Designing a minibinder against a bacterial ACT domain-containing protein

The binder covers a surface built mostly from beta strands, where exposed hydrophobic side chains are bordered by charged groups and acidic loops. The target is a bacterial ACT domain-containing protein, and the binder is a helical miniprotein of 79 residues. All structures and binding outcomes here are computed, and none has been measured.

Target sequence: MKIKQISVFLENKPGHLSSICKLLADAQINIVTISLADTEDFGIVRLIVKEWEKAQQLLTDNGATVKVTELVAAEVEDKPGGLNKILEIIDSSHLNIEYMYAFTYRAKESAIMVFRFNNPEEAIALLSSKDVKVISEADLFAITE

Starting binder: MDRFEKLLEKMEKILEMLEEHEDEEDEEIIEPVEKFYEDVRTAKDINPEEVILLTDVLDFLEVIAEKQGLGDEYEKIFR

Computed backbone of the complex, before any changes:
Amino acid sequence: MKIKQISVFLENKPGHLSSICKLLADAQINIVTISLADTEDFGIVRLIVKEWEKAQQLLTDNGATVKVTELVAAEVEDKPGGLNKILEIIDSSHLNIEYMYAFTYRAKESAIMVFRFNNPEEAIALLSSKDVKVISEADLFAITE
Amino acid sequence: MDRFEKLLEKMEKILEMLEEHEDEEDEEIIEPVEKFYEDVRTAKDINPEEVILLTDVLDFLEVIAEKQGLGDEYEKIFR
């Protein structure tokens, strides 16, 4: 039920992000979702790709510093208060959301959010017990096809 | 608040540990991370984006520590 994210450290140099993306493109790896966090001194790009093992190896072989992180993907009702429902469930627990961001593709009538939790297994169990639809890796990438 | 301060304390200890075992290639990551740490530690106001970045930065410091055979030491500090 956990989703793999590739995080890449970006040196504060023009063109570093585009070179990472070029490596993936040359290897025919489609970037499904991307999130960039940048400071004056460095940046971090977060990538979701179907072929994450190949991407990890390729980027590492080309000198990038890479971390694989586990995320939880959940459907969020595409209505006012949809995200708040999930946040209230988490607030009633010991779990922490380290960060979250929207997934590029949507389910039929729902948005999809990806979350980094301090404990993803507990998060999956809790959300499922509260009738939140947690999305498997297979189902998530099926939406992108 | 307490969680942010705890993350900063962990980062400080990890950076001190890595400084003692520093590799030349790792300087391209450690040096800007040290500058980031100093900027965040001395800032008057807490920037939420910087708090989120602390998690990612600690992940990359773990990668470096594991490369240097310091994975167990990192784990003791982080947990």

At the start, the binder's second and third helices lie across target F9, F42 and I44. Toward the rim, binder R3, D56, D59 and E62 form salt bridges with target E98, R46, R116 and K67, respectively.

The first round makes the replacements E28G, K35R and F60L, and predicted binding is worse. Binder R35 gains a salt bridge with target D41, but L60 no longer reaches target S7 and V8, and binder T55 loses its hydrogen bond to target E98. Glycine at 28 removes a repulsion with target E11, though it may also loosen the helix.

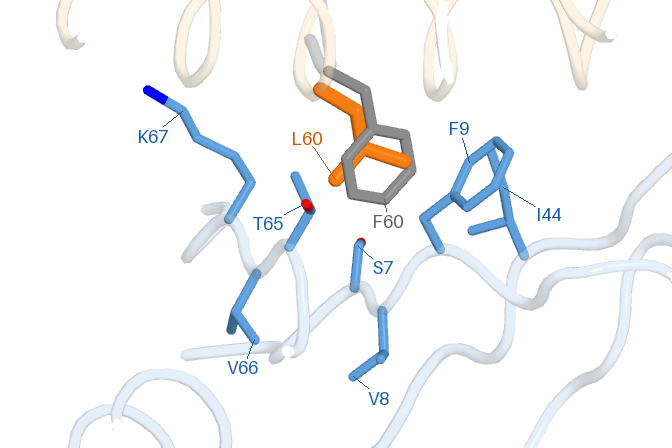
Binder F60L is shown near target F9, I44 and T65, with the old side chain gray, the new one orange and target residues blue. Each close-up shows one of several predicted models, with close polar atoms joined by dashes; a bond that most other predictions lack is treated as absent in the text.

Applied to the starting binder, K35P, L53N and V57F are predicted to be very detrimental. The complex cannot be placed reliably, so the new contacts are unknown. Proline probably disrupts the second helix, and asparagine is a polar substitute for a leucine that touched target A37 and I44.

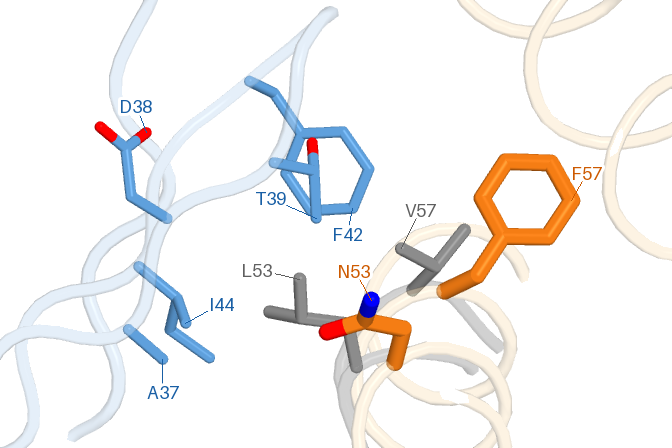
Binder L53N and V57F are shown with target A37, F42 and I44.

The K35R, F60W and E62I variant is predicted to bind far less avidly than the starting design. Again no dependable arrangement emerges. Tryptophan may be too large for the site between target F9 and I44, and isoleucine cannot keep the salt bridge from binder E62 to target K67.

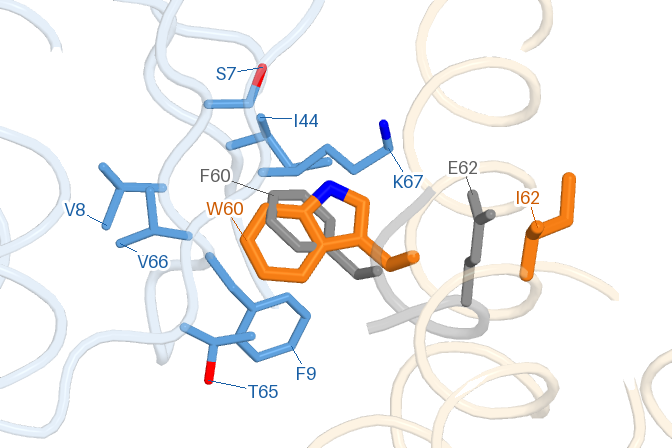
Binder F60W and E62I are shown with target F9, I44 and K67.

Next come F36L, T55D and D59E, which seem to hurt binding in the model. Binder L36 keeps target F42 but loses T39, while D55 trades a hydrogen bond to target E98 for a clash of negative charges. Binder E59 preserves the salt bridge with target R116, so the other two replacements are likelier causes.

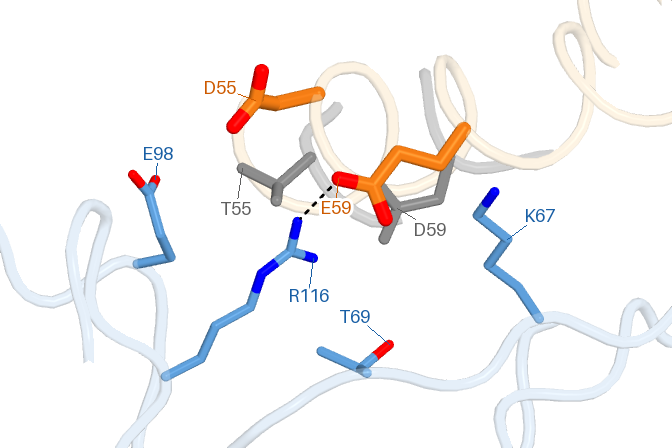
Binder D59E and T55D are shown with target K67, E98 and R116.

Under P32R, V33I and V57F, computed binding is worse. Binder R32 hydrogen bonds to the backbone of target D41, and F57 reaches target I44. However, I33 loses target F9, and binder F36 and F60 each give up a contact, suggesting that the added bulk unsettles the fit.

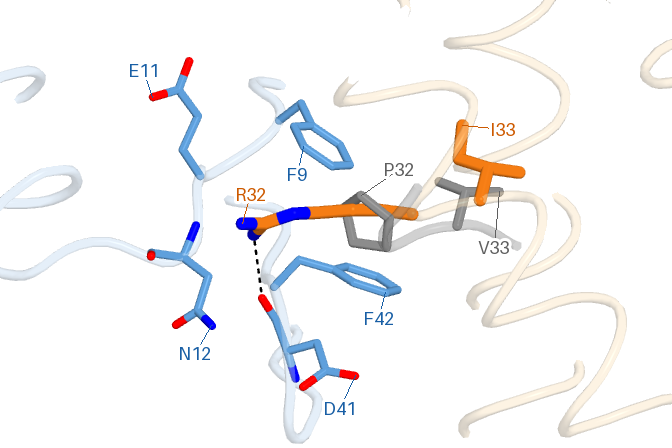
Binder P32R and V33I are shown with target F9, N12, D41 and F42.

Together, D39K, R41K and F60I are predicted to be beneficial. Lysine at binder 39 removes an acid from beside target D41, though it makes no lasting contact, and neither does binder K41. Binder I60 touches only target F9 and T65, yet binder V33 and L53 now reach target F42, and D59 hydrogen bonds to target T69. Charge relief, a better seating of the helices or both may be responsible. All three replacements carry forward.

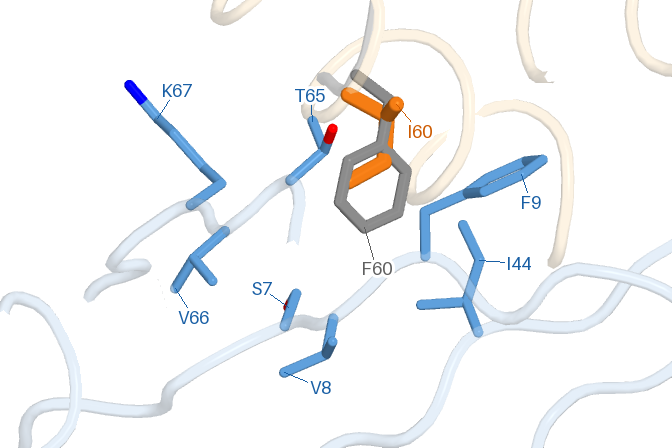
Binder F60I is shown with target S7, F9, I44 and T65.

The I29M, L53Q and D56L variant is expected to bind about as well as the best design so far, and is not kept. Binder M29 retains the old contacts, while Q53 exchanges most of its hydrophobic ones for a hydrogen bond to the backbone of target D38. Binder L56 gives up the salt bridge to target R46 but rests against I44, R46 and Y99. Gains and losses may cancel.

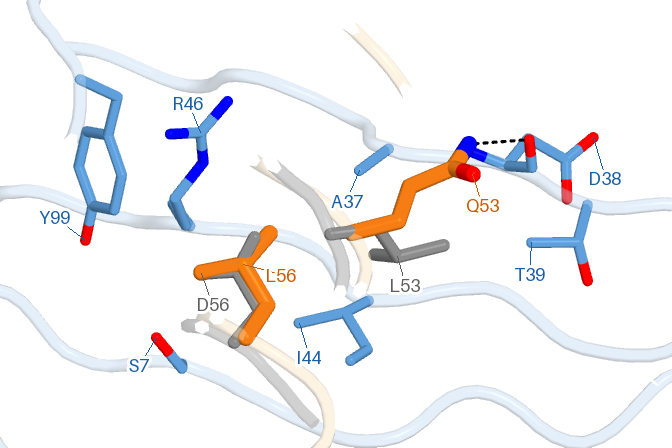
Binder D56L and L53Q are shown with target D38, I44, R46 and Y99.

With I29E, I52G and I60F, modelled binding is much weaker. Binder E29 hydrogen bonds to target T65 but abandons F9, and G52 only grazes target Y99. The restored phenylalanine at 60 recovers its broad footprint, while the contacts from binder V33 to target F42 and binder D59 to target T69 disappear. Touching more residues evidently does not ensure a better design.

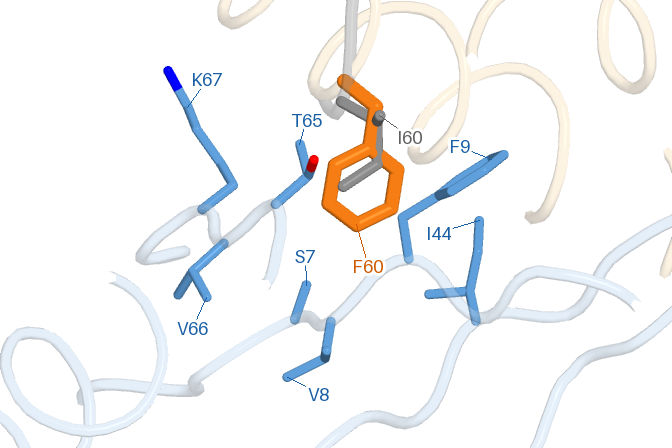
Binder I60F is shown with target S7, F9, I44 and T65.

Under E28D, D59S and I60L, predicted binding is essentially unaffected, and the best design so far stays. Binder D28 still faces the like charge of target E11, and L60 touches the same residues as isoleucine. Binder S59 keeps only a hydrogen bond to target R116, but binder D56 now forms a salt bridge with that arginine, which may compensate.

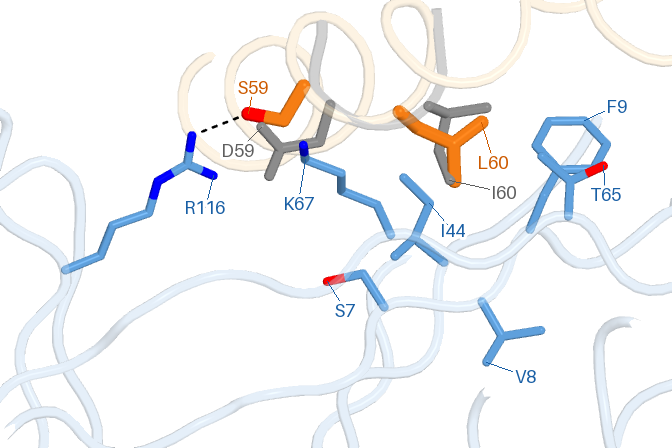
Binder I60L and D59S are shown with target F9, T65 and R116.

The combination L53P, D56R and E62D is predicted to be highly detrimental, and yields no trustworthy complex. Proline probably distorts the third helix where binder L53 covered target A37, T39, F42 and I44. Arginine at binder 56 would also put a positive charge beside target R46, formerly its salt bridge partner.

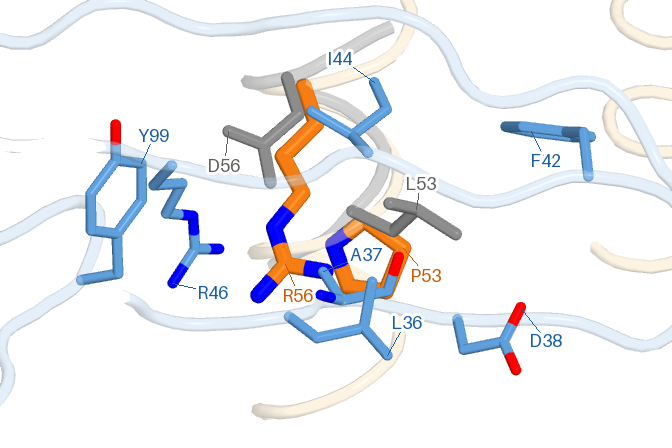
Binder D56R and L53P, laid onto the earlier design's pose, are shown with target F42, I44 and R46.

The F36W, L53F and T55V variant is predicted to bind more avidly than the best design so far. Binder W36 spans target T39 as well as F42, and F53 covers the leucine's patch with a broader ring. Binder V55 gives up the hydrogen bond to target E98 and lies against Y99 and R116, while binder K39 gains a salt bridge with target D41. The aromatic rings plausibly fill this area better, although no replacement is tested alone. All three are kept.

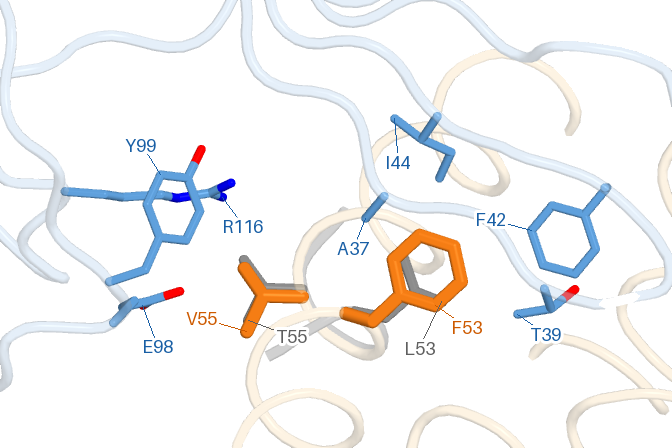
Binder L53F and T55V are shown with target A37, F42, I44, E98 and Y99.

The next set, E28S, P32R and V57F, seems to hurt modelled binding badly. Serine removes the repulsion with target E11, but binder R32 leaves target D41 and F42 for F9, and F57 loses target I44. The contact from binder W36 to target T39 and the K39 salt bridge also go. As in the earlier pairing of P32R and V57F, large side chains may displace their neighbors.

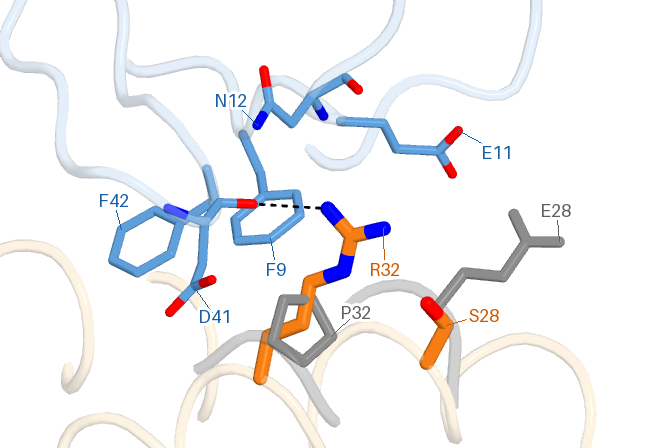
Binder P32R and E28S are shown with target F9, E11, D41 and F42.

Under L8E, D26Y and I29M, computed binding is about the same, so nothing is carried forward. Binder positions 8 and 26 stay clear of the target before and after. Binder M29 loses target T65 but keeps F9, leaving the interface little changed.

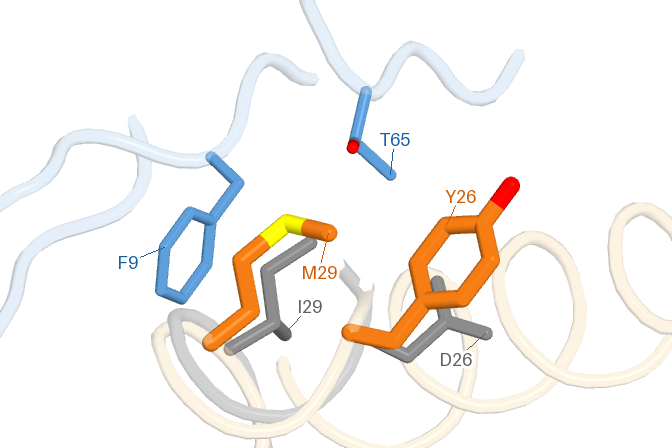
Binder I29M and D26Y are shown with target F9 and T65.

Applied to the best design so far, E22K, I52A and G71S are predicted to be beneficial, and all are kept. Binder A52 still touches target Y99, while K22 and S71 lie outside the interface. A salt bridge appears between binder E66 and target K67. It may contribute, but the contacts do not reveal which replacement matters.

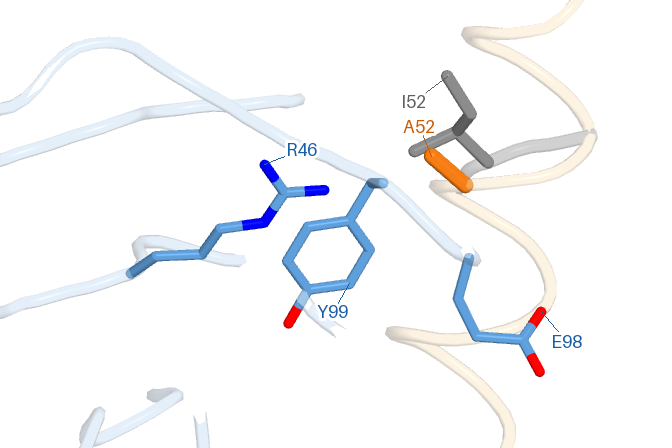
Binder I52A is shown with target R46, E98 and Y99.

The binder carrying I29M, P32A and K67N is predicted to bind less avidly than the best design so far. Binder M29 keeps target F9 and T65, but A32 loses target D41. The binder's own residue 67 makes no sustained contact in either form, yet the salt bridge from neighboring E66 to target K67 is lost. Either loss could matter.

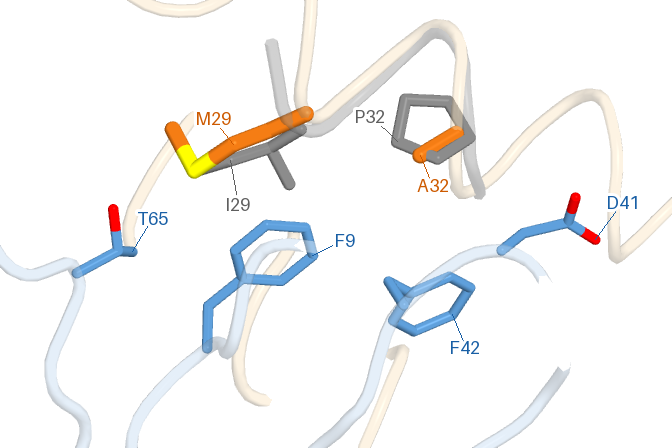
Binder P32A and I29M are shown with target F9, D41, F42 and T65.

With E9M, I29M and T42K, computed binding again seems weaker. Binder positions 9 and 42 are away from the target, and M29 keeps its partners. The only lost contact is the salt bridge from binder E66 to target K67, and why it breaks is unclear.

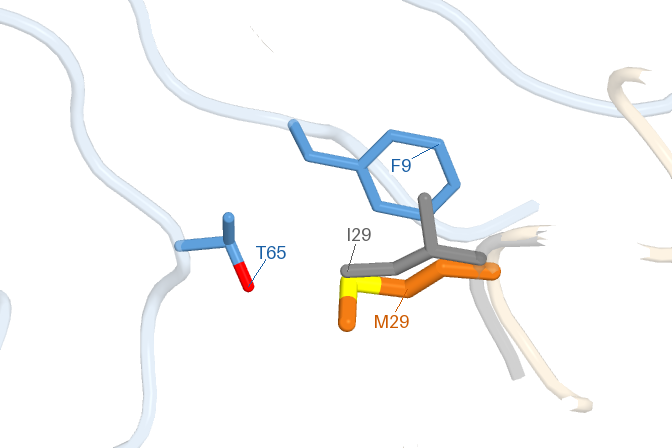
Binder I29M is shown with target F9 and T65.

The best design overall carries E22K, F36W, D39K, R41K, I52A, L53F, T55V, F60I and G71S. It is predicted to bind far better than the start, with a confidently modelled interface.

Final binder: MDRFEKLLEKMEKILEMLEEHKDEEDEEIIEPVEKWYEKVKTAKDINPEEVAFLVDVLDILEVIAEKQGLSDEYEKIFR

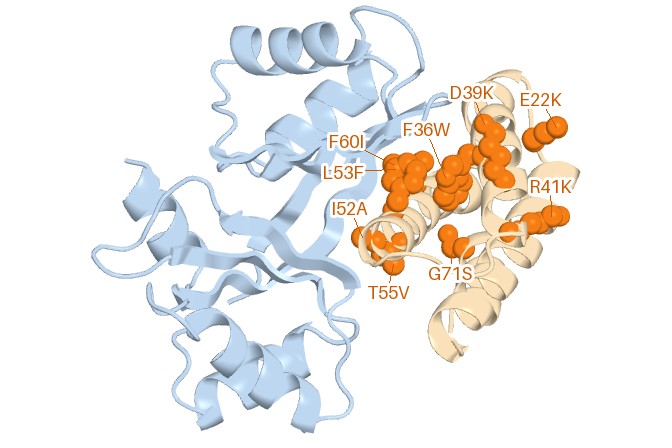
The final complex shows the target in pale blue and the binder in pale orange, with side chains that differ from the start as orange spheres.

Since every round changes several residues, the preferences at single positions are inferences. The predictions favor a hydrophobic center, with aromatic side chains at binder 36 and 53 over target T39 and F42. Around them, compact nonpolar residues suit the surface: binder I29 and I60 against target F9, and P32, V33 and V57 against target F42. Alanine suffices at binder 52 beside target Y99, and valine suits 55 near target E98.

At the rim, the predictions favor complementary charge. Binder K35 and K39 face the acidic loop at target E40 and D41, and binder R3 pairs with target E98. Binder acids at 56, 59, 62 and 66 meet target R46, R116 and K67, although neutral residues at 56 and 59 can be tolerated. The choices to avoid, all found in designs predicted to bind worse, are new prolines within the contacting helices, like charges beside target E98 or R46, an acid at binder 29, and bulky side chains at binder 32, 57 and 60.